Scientist: The target is a histidine phosphatase family protein from Gammaproteobacteria: MKHLILIRHAKSSWDNIYLTDFERPLAKRGIKDALLMEKFFINSGFEPDLILCSPANRTQQTYDIIFSNTYISSTIFENGLYHAGNAELINIIKANSKKINTLAIIGHNPSLHNLLIRLTKKDFKNFATSAIACLQIDLEWEKVEEANTELIFFKKPRDFKP

The starting binder is a nanobody: DVQLQASGGGSVQAGGSLRLSCVASQNISSFYYLGWYRQVPGSQRERVALIYFDETDYAGSVEGRFTISRDNAKNSIYLQMNNLKPEDSAVYYCRASGWGKYWGQGTQVTVSS

Here is the predicted structure of the unmutated complex.
Amino acid sequence: MKHLILIRHAKSSWDNIYLTDFERPLAKRGIKDALLMEKFFINSGFEPDLILCSPANRTQQTYDIIFSNTYISSTIFENGLYHAGNAELINIIKANSKKINTLAIIGHNPSLHNLLIRLTKKDFKNFATSAIACLQIDLEWEKVEEANTELIFFKKPRDFKP
Amino acid sequence: DVQLQASGGGSVQAGGSLRLSCVASQNISSFYYLGWYRQVPGSQRERVALIYFDETDYAGSVEGRFTISRDNAKNSIYLQMNNLKPEDSAVYYCRASGWGKYWGQGTQVTVSS
């Protein structure tokens, strides 16, 4: 059994007009939300064998917060995840070694949202910033599109607020 | 790339206190995410204290014992460590959030029982 963990970056800031999209940092609310999701993720007990993270500042900062206190065997900053289309995201997943059992991807909408719908065959209204979805996949990564997929959890910061 | 240099480590007996200092190569007054991290040899770094905007956050293992602060005039951040335990022994690093992955040199803290 394989596990695919999908993470949308936390809320980013538009306050500095001199920064490019690639450079935009997390907003204060985004940092707070990512800290909440770090606590949730630690309690989930999942330890990714590999994290593929978009190199954008907002995804790197989300990575730095959520995984600061979780054991991780390897992390790769994958340029293809920045503004990935649906097909590119699928190809990146398919390319993983059979030795990877738990893969985490930190990326962007709309491709993460579209991927979640495609793999689960269920309609979700949104994929919120900082949200984490965990999918169980019953085939190897190269056959992810043919696999049976079970949604193990799909949590967002609002799920942990009074 | 912001470079930060941590200092103030040393050896202390359990229950003791240390204050770590970190001086940045750039002005830090505009930075909104500043943290202290620690690493035991053979393990990954872990975040122990964070300032983000006007908020702070602490790892559960140090909450109530450690205090992070900043002094923008001295271009510095600090970590006050009280009631130290042997499990606090590590190399401590400071970092401003940014593009670089440079950690700089850390400062060794050794707590003996």

How does it sit?

Colleague: Every pose and outcome here is a computed view of the interface, with no laboratory measurement behind it. Numbering runs sequentially along each chain, not by an antibody scheme. The binder's CDR2 covers the target helix bearing Lys28, Ile31, Lys32 and Leu35. CDR1 touches Ile31 and Ile65, CDR3 reaches Asn57 and Asp64, and framework residues meet Glu38 and the loop from Ser68 to Ile72. This design is our first reference.

Scientist: The first trial makes Phe53→Tyr and Asp57→Gly in the binder. Phe53 rests on the target's Lys28 and Ile31, and Asp57 on Leu35. What happens?

Colleague: Predicted affinity falls sharply, and no reliable pose emerges. Glycine may lose the Leu35 contact and loosen the backbone, but either substitution could be responsible.

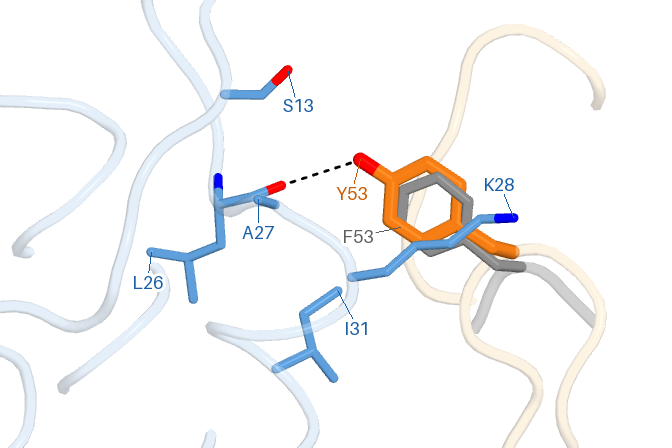
Phe53→Tyr near Leu26, Lys28 and Ile31, with the old side chain gray, the new orange and target residues blue. Throughout, dashed lines are the polar contacts of just the one model drawn; only those that persist from model to model count as bonds in the text.

Scientist: What about Phe53→Leu and Asp57→Ser, at the same contacts?

Colleague: The modelled interface again deteriorates severely, with no dependable pose. Both side chains shrink, possibly leaving the helix less covered.

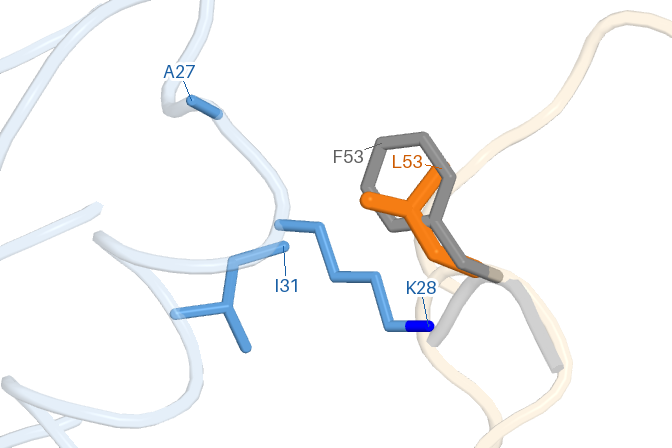
Phe53→Leu overlaid on the reference pose, near Ala27, Lys28 and Ile31.

Scientist: Suppose Phe53→Thr comes with Ser97→Ala and Lys101→Arg, two CDR3 positions without steady contacts.

Colleague: That is predicted to diminish binding greatly, and placement is uncertain. All these trials alter Phe53, though never alone.

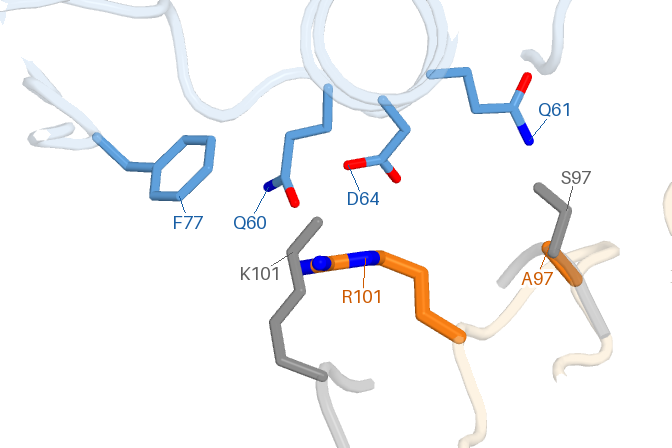
Lys101→Arg and Ser97→Ala overlaid on the reference pose, near Gln60, Gln61 and Asp64.

Scientist: Next are Tyr52→Phe and Lys101→Phe. The binder's Tyr52 lies against Ile31, Lys32 and Leu35.

Colleague: Predicted affinity drops steeply. Yet Phe52 keeps those partners, and Phe101 adds the target's Gln60, Tyr63, Asp64 and Phe77. The contacts don't explain the loss.

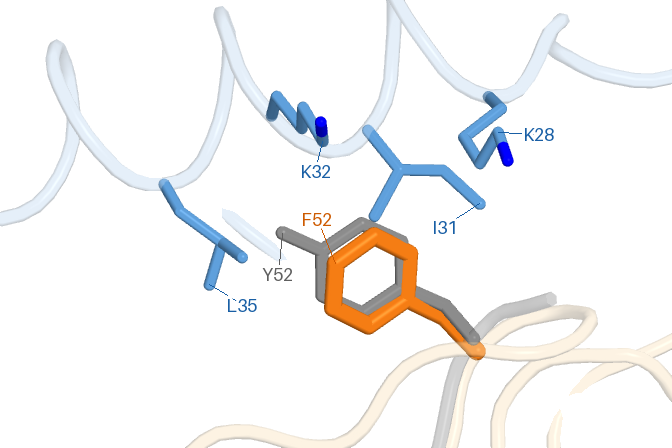
Tyr52→Phe beside Lys28, Ile31, Lys32 and Leu35.

Scientist: And Trp99→Leu with Lys101→Gln? Trp99 leans on the target's Asn57.

Colleague: The modelled interface improves greatly, making this the reference. Leu99 finds the target's Leu19, Gln101 hydrogen-bonds to Asn57, and the binder's Tyr33 gains Gln61 and Asp64. Pairing leucine with leucine and amide with amide may seat the loop better, though the credit can't be divided.

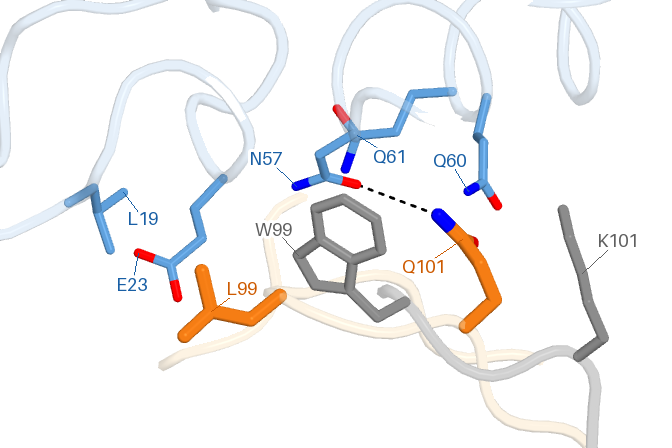
Trp99→Leu and Lys101→Gln near Leu19, Glu23 and Asn57, with the old binder overlaid on the new pose.

Scientist: Now Tyr52→Trp, Ser97→Ala and Gly98→Ser. Tyr52 spans Lys28 to Leu35, Ser97 now hydrogen-bonds to Gln61, and Gly98's backbone to Asn57.

Colleague: Predicted binding weakens drastically, without a convincing pose. Tryptophan may crowd the helix, and alanine lacks serine's hydrogen-bonding hydroxyl.

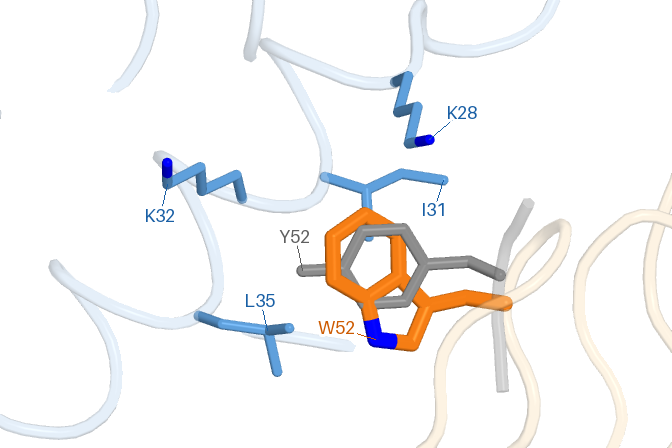
Tyr52→Trp beside Lys28, Ile31, Lys32 and Leu35.

Scientist: How about Tyr33→Phe and Ser97→Asn, the latter at that Gln61 bond? Tyr33 touches Ile31, Gln61 and Ile65 and hydrogen-bonds to Asp64.

Colleague: Predicted affinity falls. Phe33 keeps only the isoleucines, Asn97 merely grazes Gln61, and Gln101 loses its bond to Asn57. The missing hydrogen bonds are a likely cause.

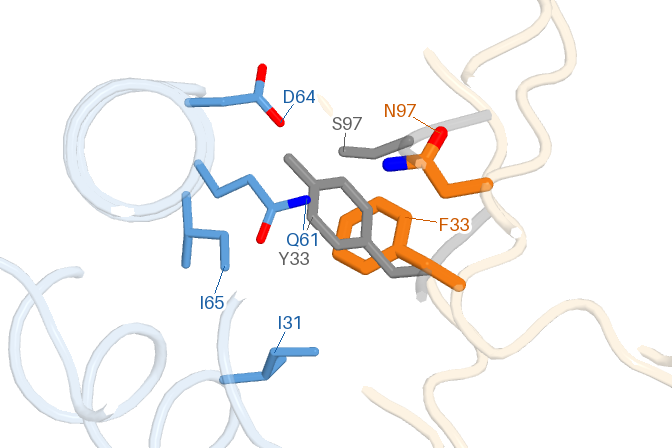
Tyr33→Phe and Ser97→Asn near Ile31, Gln61, Asp64 and Ile65.

Scientist: Take Leu50→Ser, Glu55→Arg and Arg95→Lys. The old residues touch Leu35, touch Lys28 and form a salt bridge with Asp64, respectively.

Colleague: The modelled interface deteriorates badly, and no pose is trustworthy. Arginine may repel the target's lysines, while serine offers Leu35 little hydrophobic surface.

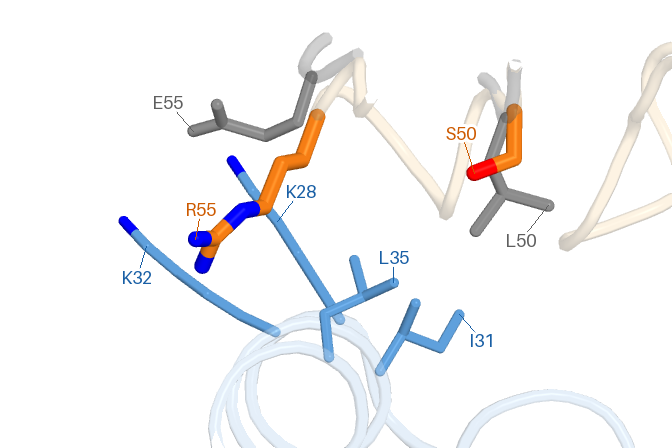
Glu55→Arg and Leu50→Ser overlaid on the reference pose, near Lys28, Lys32 and Leu35.

Scientist: Then Tyr32→Thr, Leu34→Met and Tyr52→Phe? Tyr32 touches the target's Pro25, Leu34 has no steady partner, and Tyr52 covers Lys28, Ile31, Lys32 and Leu35.

Colleague: These are predicted to boost binding, and all three enter the reference. Thr32 keeps Pro25 and hydrogen-bonds to Gln61, Phe52 keeps its partners, and Met34 makes no lasting contact. The binder's Glu55 also pairs with Lys32, and Leu99 reaches Glu23. The new polar links may help. Phe52 also appeared in a large predicted loss, so its own effect is unclear.

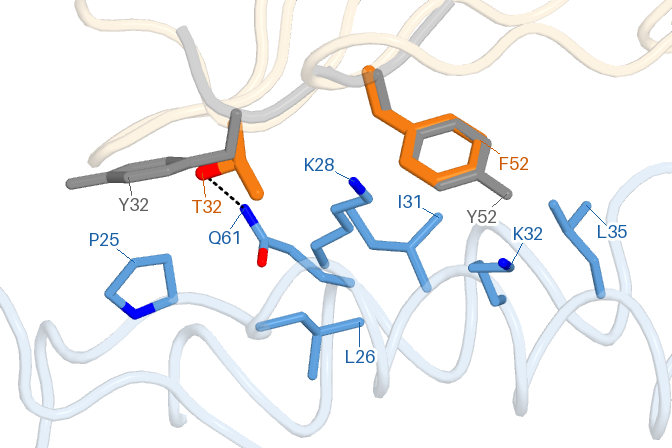
Tyr52→Phe and Tyr32→Thr near Pro25, Ile31, Leu35 and Gln61.

Scientist: What of Ser97→Ala and Gln101→Phe? Ser97 bonds to Gln61, while Gln101 now only brushes Asn57, Gln60 and Gln61.

Colleague: Predicted affinity holds about level, so the reference stays. Ala97 loses the bond, while Phe101 settles against Gln60, Gln61 and Asp64, perhaps compensating. So neither residue is always damaging.

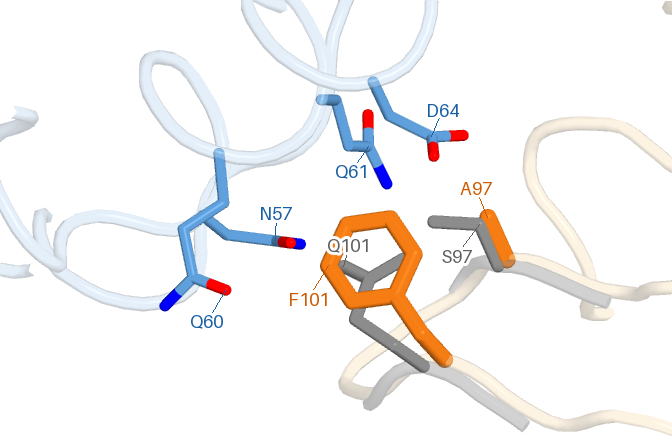
Gln101→Phe and Ser97→Ala near Asn57, Gln60, Gln61 and Asp64.

Scientist: Consider Asp54→Glu and Arg95→Asn, whose old side chains form salt bridges with Lys28 and Asp64, respectively.

Colleague: The modelled interface is about as good, and neither is kept. Glu54 retains Lys28, though Glu55 lets go of it, and Asn95 scarcely reaches Asp64. A new bridge from the binder's Asp57 to the target's Lys39 may offset the losses.

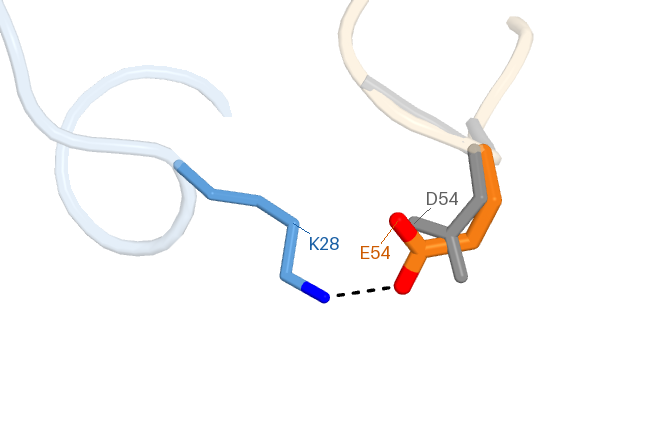
Asp54→Glu beside Lys28.

Scientist: And Tyr33→Met, Glu55→Asp and Leu99→Phe? Tyr33 bonds to Asp64, Glu55 bridges Lys28 and Lys32, and Leu99 touches Leu19 and Glu23.

Colleague: The combination is predicted to diminish binding. Met33 loses Asp64, Asp55 keeps both bridges but packs less, and Phe99 retains only Leu19. As with Phe33, the absent hydroxyl may matter.

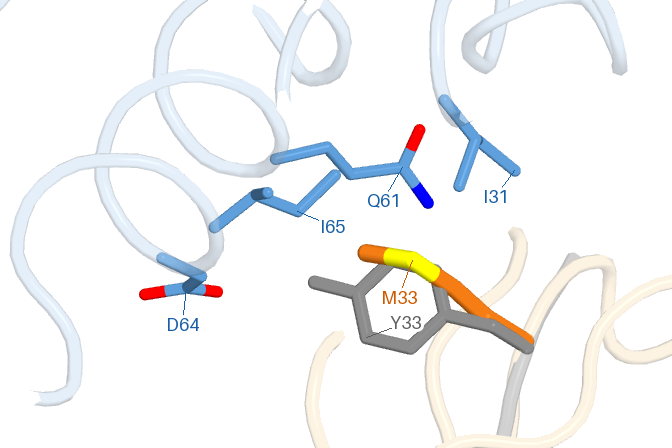
Tyr33→Met near Ile31, Gln61, Asp64 and Ile65.

Scientist: Next come Leu50→Tyr, Phe53→Leu and Glu55→Val. The old residues meet Leu35, Lys28 and both lysines, respectively.

Colleague: Predicted affinity plunges, and the binder finds no credible placement. Valine cannot form salt bridges, and tyrosine may be too bulky beside Leu35.

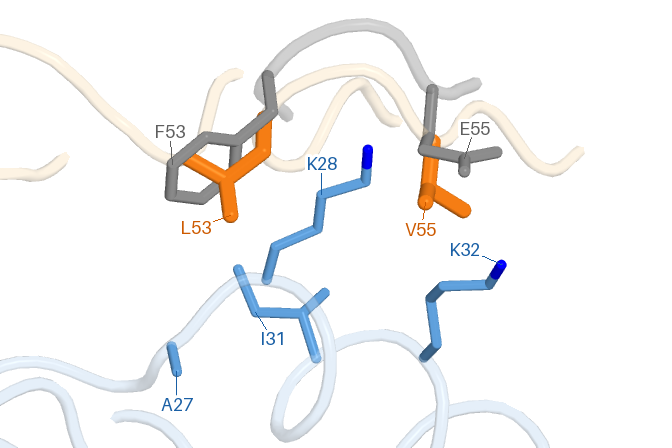
Phe53→Leu and Glu55→Val overlaid on the reference pose, near Lys28, Ile31 and Lys32.

Scientist: What about Tyr33→Val, Glu55→Asp and Arg95→Gln? Tyr33 and Arg95 both hold Asp64, and Glu55 the lysines.

Colleague: Here the modelled interface deteriorates greatly. Asp55 preserves its bridges, but Val33 touches only Ile31, and Gln95 hardly meets Asp64. Releasing both holds on Asp64 probably contributes.

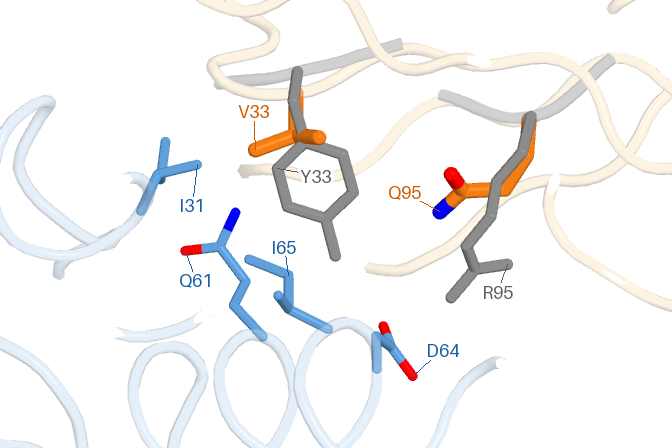
Tyr33→Val and Arg95→Gln near Ile31, Gln61, Asp64 and Ile65.

Scientist: Suppose Phe52→Met and Gly98→Asp. Phe52 spans Lys28 to Leu35, and Gly98's backbone bonds to Asn57 and Gln61.

Colleague: Predicted affinity falls. Asp98 keeps the backbone bonds, but Met52 loses Lys28 and Leu35, suggesting that a flat ring covers this helix better.

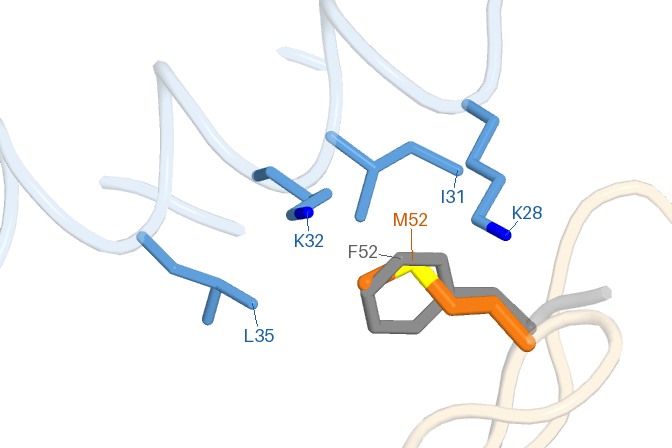
Phe52→Met beside Lys28, Ile31, Lys32 and Leu35.

Scientist: And Phe53→Tyr with Gly98→Thr? Phe53 touches only Lys28 here, and Gly98 has those backbone bonds.

Colleague: Predicted binding is essentially unchanged, so the reference stands. Thr98 keeps the bonds. Tyr53 hydrogen-bonds to the target's Leu26 backbone and adds Ala27 and Ile31, but two framework hydrogen bonds and Glu55's bridge to Lys28 disappear, perhaps cancelling the gain. Its tolerance here casts suspicion on Gly57 in the first trial, although the backgrounds differ.

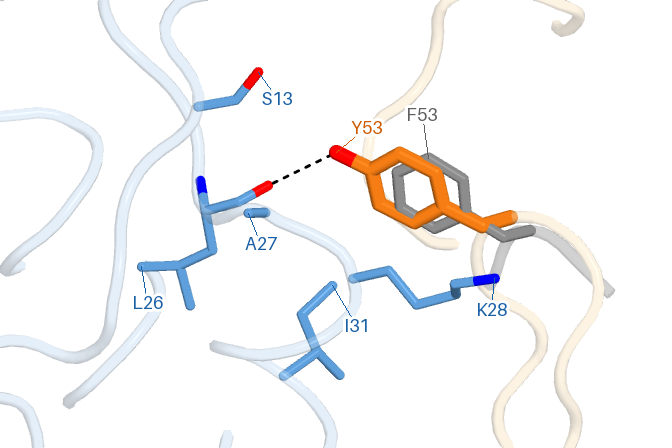
Phe53→Tyr near Leu26, Ala27, Lys28 and Ile31.

Scientist: How do Leu50→Asp, Ser97→Ala and Gly98→Ser fare? The old residues contact Leu35, Gln61, and Asn57 plus Gln61, respectively.

Colleague: They are predicted to diminish binding severely, leaving the pose unresolved. Ala97 and a larger residue at 98 were each tolerated elsewhere, so a charge against hydrophobic Leu35 is the leading suspect.

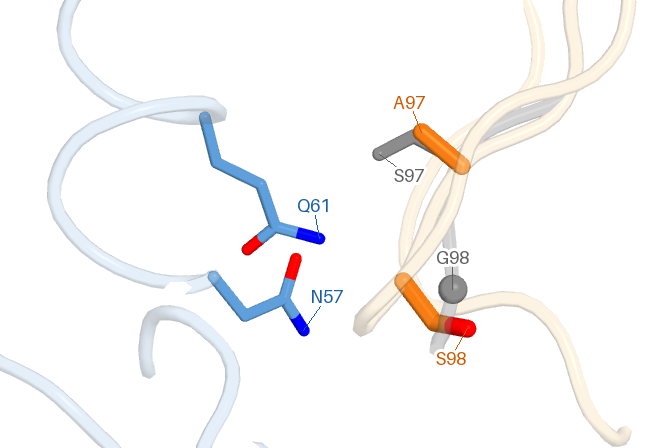
Gly98→Ser and Ser97→Ala overlaid on the reference pose, near Asn57 and Gln61.

Scientist: Which design is best overall?

Colleague: The one carrying Tyr32→Thr, Leu34→Met, Tyr52→Phe, Trp99→Leu and Lys101→Gln. Its predicted binding is far better than the start's, and its interface is confidently modelled: DVQLQASGGGSVQAGGSLRLSCVASQNISSFTYMGWYRQVPGSQRERVALIFFDETDYAGSVEGRFTISRDNAKNSIYLQMNNLKPEDSAVYYCRASGLGQYWGQGTQVTVSS

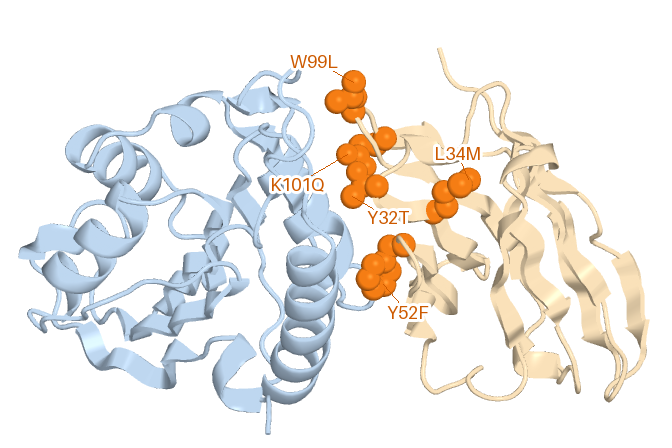
The final complex, with the target pale blue, the binder pale orange and substituted side chains as orange spheres.

Scientist: So what does this target want?

Colleague: Substitutions always came in groups, so single-position advice is inference. Along the target's Lys28 to Leu35 helix, the predictions favor leucine at binder position 50, phenylalanine or tyrosine at 52 and 53, and acidic residues at 54 and 55 facing the lysines.

Around the target's Gln61 and Asp64, they favor Thr32 and Tyr33 for hydrogen bonding and packing, with Leu99 reaching toward Leu19. Binder positions 95, 97, 98 and 101 allow some variation. Framework residues Tyr37, Gln44 and Arg47 also hold the target, but were never varied.

The predictions argue against losing both holds on Asp64, replacing Leu50 with polar or bulky residues, removing the acid at 55, putting tryptophan or methionine at 52, and shrinking binder residues 53 or 57. Extra contacts alone do not ensure better predicted binding.